# A Nanobody Against a Bacillota N-Acetyltransferase

The target is a Protein N-acetyltransferase of the RimJ/RimL family, from Bacillota.

Target sequence: MDIRYRKVKKEDGYEWYTLLDSVWRVAYSEIFPKELFDARDYAREDRARGFTEEKFLGERKIAYVAECEEKIVGLMFGSLDSDYEYFKNDFADLVALYVYPEYQGMGIGTALRDIFVDWAKGKNSKQMVIGVLKDNTKARKVYESWGGKLSEYEHEFVQMNVGYPEVFYTFEI

Starting nanobody, numbered sequentially along the chain: DVQLQASGGGSVQAGGSLRLSCVASQNIDNFFFMGWYRQVPGSQRERVALIADSFTYYAGSVEGRFTISRDNAKNSIYLQMNNLKPEDSAVYYCRADSFFEYWGQGTQVTVSS

Every structure here is a model, and every effect on binding is a computed judgment of the interface rather than an experimental result.

## The tip of CDR3

Gain, loss or no change from Ser98Arg/Phe99Leu, two neighboring swaps in CDR3? A gain is predicted, and this design becomes the parent. The starting design has no reliable modelled pose, so its old contacts can't be read. In the new one, Leu99 lies against the target's Trp16, Leu20, Phe56, Val95 and Ala96, and its backbone hydrogen-bonds to the target's Arg47. Arg98 rests on Phe77 and bonds to Tyr17 through its backbone, though it sits near Lys61, a like charge. An aliphatic side chain probably suits this nonpolar patch, but the two swaps can't be credited separately.

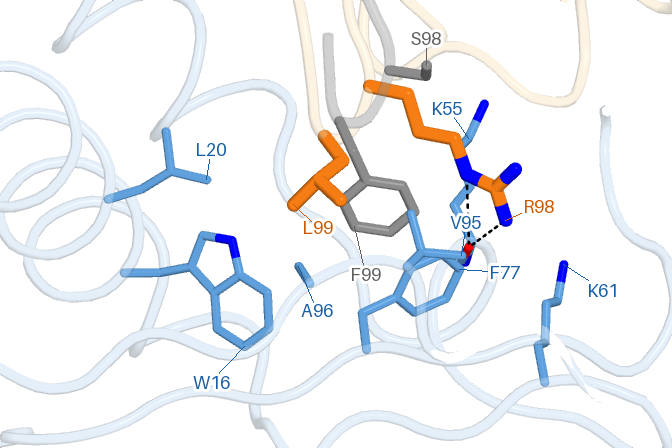
Ser98Arg/Phe99Leu beside the target's Trp16, Leu20, Lys55, Lys61, Phe77, Val95 and Ala96, with the old side chains gray, the new ones orange and the target blue. Each close-up shows one of several predicted models, with close polar atoms joined by dashes; some don't hold up in repeat predictions, and the text doesn't count them.

## Where CDR1 and CDR3 meet the target

Does Asn30Asp/Glu101Thr, one swap in CDR1 and one in CDR3, leave binding unchanged? No, predicted binding goes down, and by a lot, so the parent stays. In the parent, Asn30 only grazes the target's Lys55, while Glu101 forms salt bridges with the target's Arg40 and Arg47 and a backbone hydrogen bond to Gln159. The variant can't be placed reliably, so its contacts are unknown. The likeliest reason is that threonine, being neutral, can't pair with the two arginines.

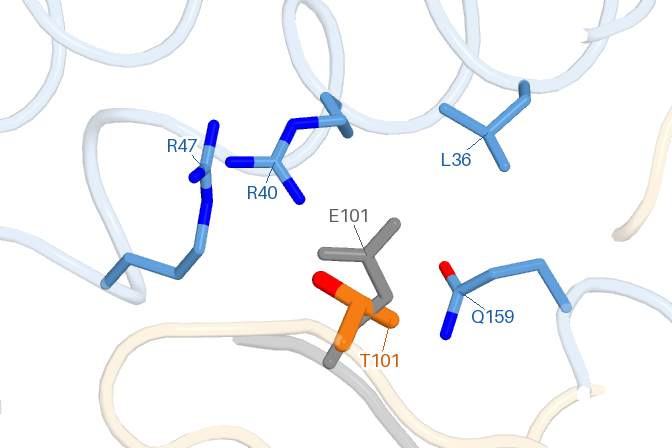
Glu101Thr beside the target's Leu36, Arg40, Arg47 and Gln159.

Would the Phe32Asn/Phe55Gln variant, altered in CDR1 and CDR2, be preferred over the parent for engaging the target? No; the two are predicted to bind about equally well, and the parent is kept. Phe32 lies against the target's Gly50, Phe51, Lys55 and Phe56. Asn32 keeps only Gly50 but gains a hydrogen bond to Tyr17. Phe55 covers the target's Arg49, whereas Gln55 finds no lasting partner, though the binder's Tyr57 moves onto Arg49. The new polar contact may roughly repay the lost nonpolar ones.

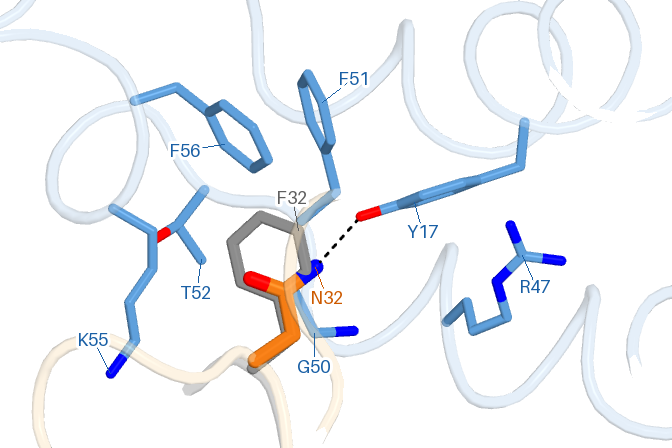
Phe32Asn beside the target's Tyr17, Arg47, Gly50, Phe51, Thr52, Lys55 and Phe56.

Is the Phe32Val/Asp97Glu variant, changed in CDR1 and CDR3, a stronger binder? Yes, much stronger by prediction, and it becomes the parent. Val32 still covers Gly50, Lys55 and Phe56 on the target and adds Arg47, giving up Phe51. Glu97 keeps the salt bridge to the target's Arg47 that Asp97 made. Elsewhere in CDR3, Arg98 now reaches Phe56, Leu99 reaches Phe77 and Phe100 reaches Val95. A smaller nonpolar residue at 32 may let CDR3 settle more closely, although the swaps arrive together.

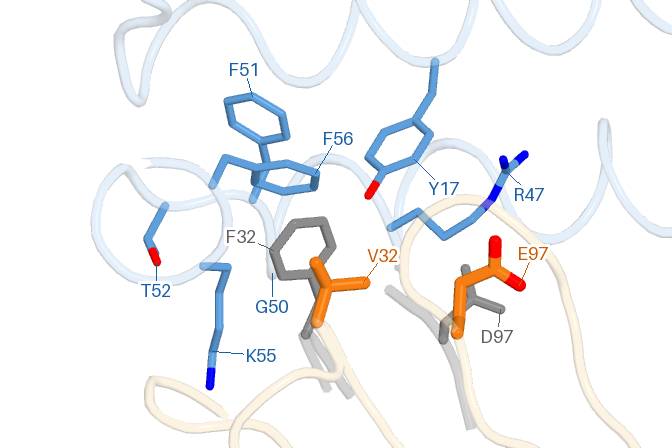
Phe32Val/Asp97Glu beside the target's Tyr17, Arg47, Gly50, Phe51, Thr52, Lys55 and Phe56.

## CDR2 and the loops beside it

What happens to affinity for the target when Asp53Gly/Glu101Asp is introduced into CDR2 and CDR3? Predicted affinity falls sharply, and the parent stays. Asp53 forms a salt bridge with the target's Lys55; Gly53 has no side chain to replace it. Asp101, meanwhile, gains a salt bridge with the target's Arg40 and keeps the backbone bond to Gln159. Around them, Val32 and Arg98 lose contacts with Lys55. The missing charge at 53 is the likelier cause, but this pair alone can't prove it.

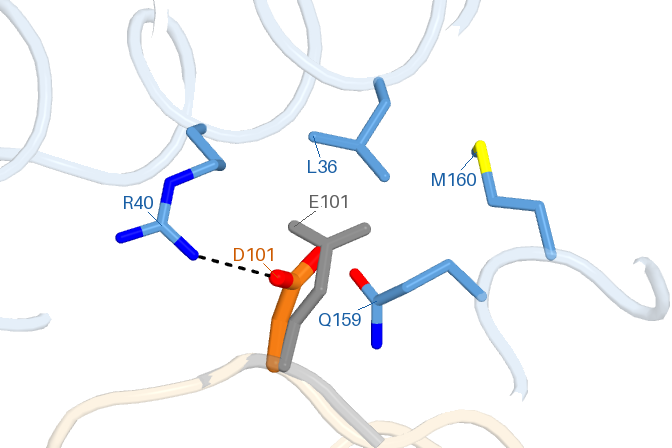
Glu101Asp beside the target's Leu36, Arg40, Gln159 and Met160.

What does Phe31Met/Phe55Lys, in CDR1 and CDR2, do to the binder's affinity for the target? It lowers it greatly, according to the prediction, so the parent is unchanged. Residue 31 bonds to the target's Lys55 through its backbone, and Met31 still does. Phe55 rests on the target's Arg49, but the binder's new Lys55 holds no steady contact. Nearby, Gln26 loses a hydrogen bond to the target's Asp83. Putting a positive charge near Arg49 is a plausible fault, though the share owed to Phe31Met is unknown.

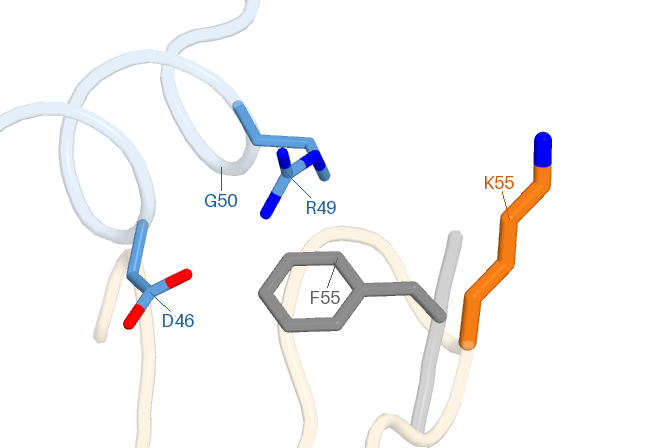
Phe55Lys beside the target's Asp46, Arg49 and Gly50.

Gain, loss or no change from Val32Met, a lone swap in CDR1? A large loss is predicted, and the parent stays. Met32 still touches the target's Gly50, Lys55 and Phe56 but leaves Arg47. The effect spreads into CDR3, where Arg98 comes away from Phe56 and Phe100 from Val95. Both side chains are nonpolar, so the longer one is probably just too big for this spot.

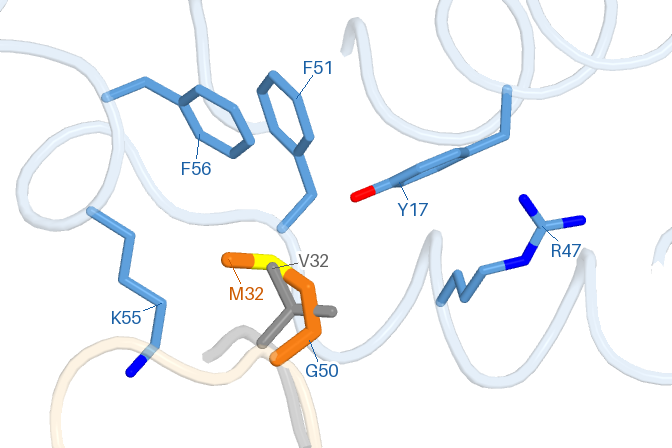
Val32Met beside the target's Tyr17, Arg47, Gly50, Phe51, Lys55 and Phe56.

## Along CDR3

Does Glu97Trp/Glu101Thr, with both swaps in CDR3, leave binding unchanged? No, predicted binding goes down by a wide margin, and the parent remains. Glu97 pairs with the target's Arg47; Trp97 lies over Arg40 and Arg47 but has no charge to offer them. Thr101 keeps the backbone bond to Gln159 that Glu101 made. Arg98 swings into a salt bridge with the target's Asp83, losing its hydrogen bond to the backbone of Lys55. Removing two acids beside target arginines likely hurts, in proportions that can't be separated.

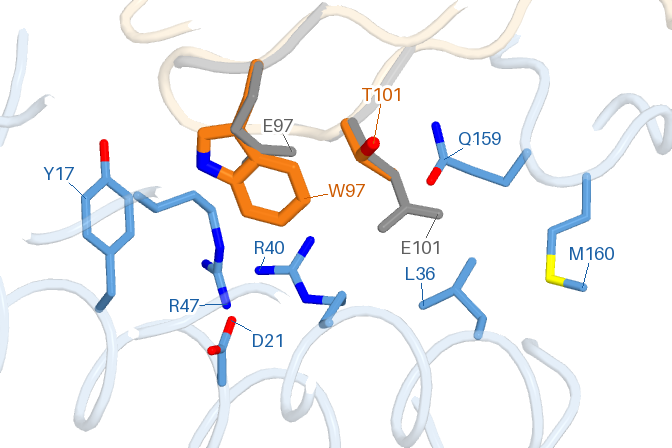
Glu97Trp/Glu101Thr beside the target's Tyr17, Asp21, Leu36, Arg40, Arg47, Gln159 and Met160.

Would the Ser54Asn/Arg98Leu variant, altered in CDR2 and CDR3, be preferred over the parent for engaging the target? No; neither is predicted to bind better, and the parent is kept. Ser54 merely skims the target's Arg49, while Asn54 hydrogen-bonds to that residue's backbone. Leu98 keeps its own backbone bond to Tyr17 and its contacts with Phe56 and Phe77, but loses the side-chain bond to the backbone of Lys55. It also removes a positive charge from beside Lys61, so gains and losses may cancel.

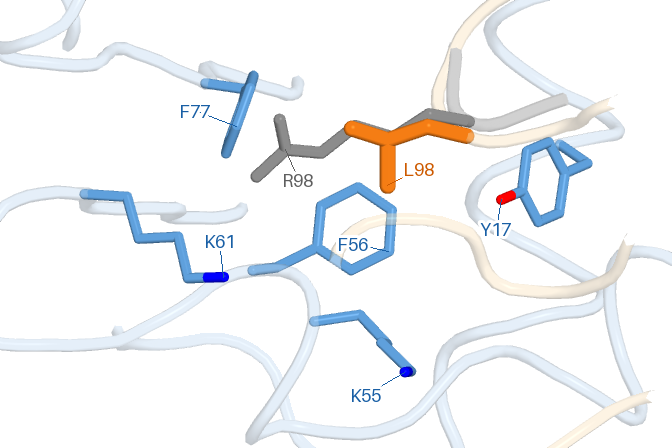
Arg98Leu beside the target's Tyr17, Lys55, Phe56, Lys61 and Phe77.

Is the Leu99Phe variant, with its single swap at the tip of CDR3, a stronger binder? No, it is predicted to be a much weaker one, and the parent stays. Phe99 still meets the target's Trp16, Phe56, Phe77 and Val95, but it loses Ala96 and the backbone bond to Arg40. Arg98 also leaves Phe56. Since both residues are nonpolar, the bulk of the ring is the probable problem.

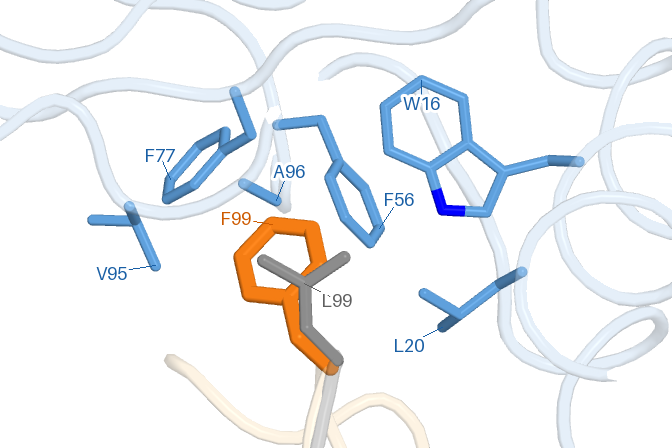
Leu99Phe beside the target's Trp16, Leu20, Phe56, Phe77, Val95 and Ala96.

## The three loops together

What happens to affinity for the target when Phe33Ala/Ser54Trp is introduced into CDR1 and CDR2? Predicted affinity drops steeply, leaving the parent in place. Phe33 lies against the target's Asp46 and Arg47, and Ala33 reaches neither. Trp54, for all its size, touches Arg49 as lightly as Ser54 does. The lost bulk at 33 is the more visible damage, but the swaps are not tested apart.

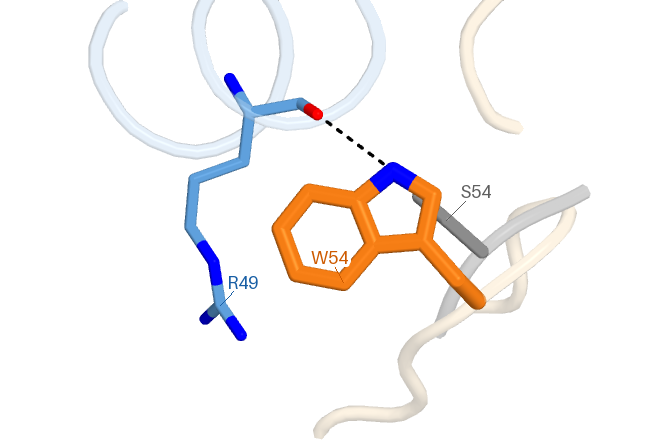
Ser54Trp beside the target's Arg49.

What does Glu101Asp, alone in CDR3, do to the binder's affinity for the target? It raises it, by prediction, and the design becomes the parent. Glu101 offers only a backbone bond to the target's Gln159. Asp101 keeps that bond and adds a salt bridge with Arg40, and the binder's Tyr37 and Arg45 gain contacts with the target's Tyr42 and Met160. The shorter acid seems to suit Arg40 better. The result also points to Asp53Gly as the harmful half of the earlier pair.

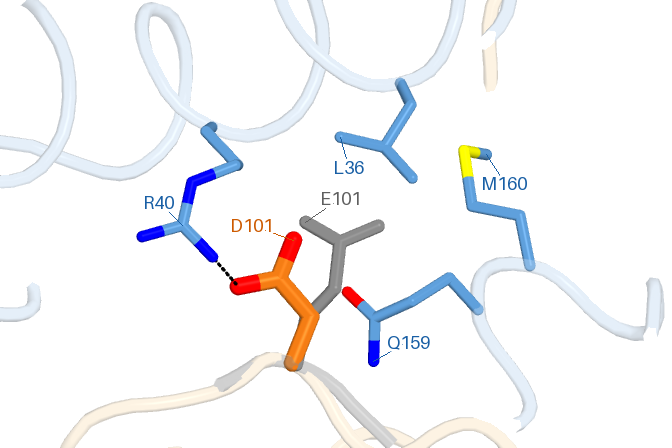
Glu101Asp beside the target's Leu36, Arg40, Gln159 and Met160.

Gain, loss or no change from Gln26Met/Val32Asp, both in CDR1? A large loss is predicted, so the parent holds. Gln26 makes slight contact with the target's Asp83, and Val32 covers Arg47, Gly50, Lys55 and Phe56. The variant has no dependable modelled pose. An acid at 32 could in principle attract Arg47 and Lys55, so charge doesn't explain the fall; losing a nonpolar side chain near Phe56 might.

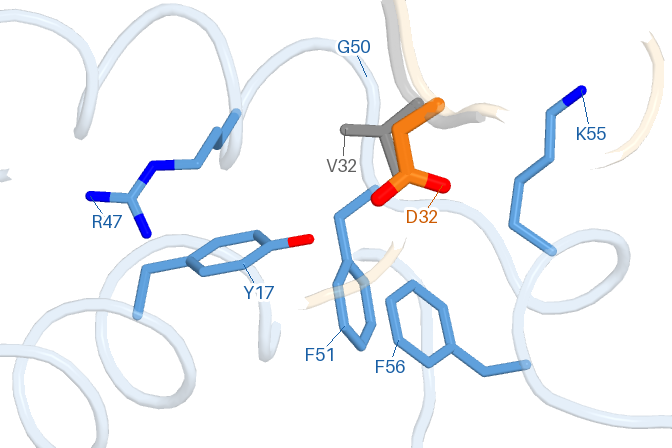
Val32Asp, laid onto the earlier design's pose, beside the target's Tyr17, Arg47, Gly50, Phe51, Lys55 and Phe56.

Does Glu97Asp/Leu99Met, both in CDR3, leave binding unchanged? No, predicted binding goes up, and this design becomes the parent. Asp97 still touches the target's Arg47 but without the salt bridge Glu97 made. Met99 keeps Trp16, Phe77 and Ala96 and adds Leu20, while giving up Phe56 and Val95. Arg98 gains contact with Lys55. These contacts don't clearly account for the improvement, though flexible, nonpolar methionine is at home on this patch.

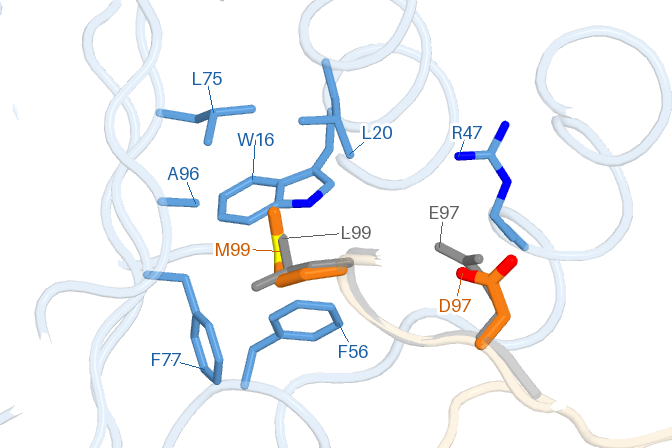
Glu97Asp/Leu99Met beside the target's Trp16, Leu20, Arg47, Phe56, Leu75, Phe77 and Ala96.

Would the Ser54Trp/Met99Tyr variant, altered in CDR2 and CDR3, be preferred over the parent for engaging the target? No, the parent is predicted to bind far better, and it stays. Ser54 barely meets Arg49, while Met99 sits on Trp16, Leu20, Phe77 and Ala96. No trustworthy pose emerges for the variant, so its contacts are unknown. Tyrosine's rigid ring and polar hydroxyl probably suit the nonpolar patch poorly, but Ser54Trp may contribute.

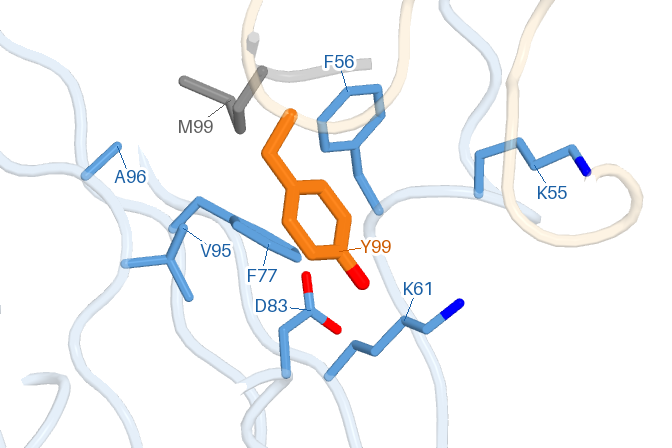
Met99Tyr beside the target's Lys55, Phe56, Lys61, Phe77, Asp83, Val95 and Ala96.

## The whole interface

The best design overall is the one made by Glu97Asp/Leu99Met, predicted to bind far better than the start. It differs from the start by Phe32Val, Ser98Arg, Phe99Met and Glu101Asp.

Best design: DVQLQASGGGSVQAGGSLRLSCVASQNIDNFVFMGWYRQVPGSQRERVALIADSFTYYAGSVEGRFTISRDNAKNSIYLQMNNLKPEDSAVYYCRADRMFDYWGQGTQVTVSS

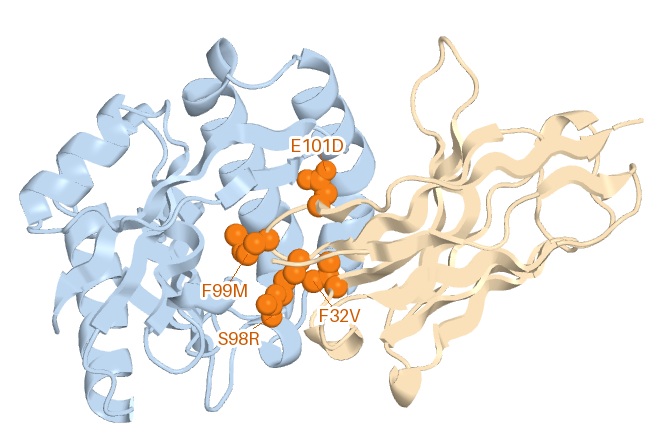
The whole complex, with the target pale blue, the binder pale orange and the side chains that differ from the start shown as orange spheres.

## What this target wants from a binder

The predictions favor a nonpolar, flexible side chain at binder position 99, facing the target's Trp16, Leu20, Phe77 and Ala96. Leucine and methionine do well there; aromatic rings do not. Position 32 favors something small and nonpolar: valine outdoes methionine directly, while asparagine and aspartate bring no gain in their pairs.

Acids suit the ground near the target's arginines. Aspartate is favored at 101, facing Arg40, and an acid of either length is tolerated at 97, near Arg47. Asp53 appears worth keeping for Lys55, and Phe33 for Asp46 and Arg47, though each was changed only alongside another residue. Position 98 is more forgiving, since arginine and leucine come out alike, with Ser54Asn present.

What to avoid is extra bulk at 32 or 99, loss of the acids at 53 and 101, and, more tentatively, a positive charge at 55 beside Arg49.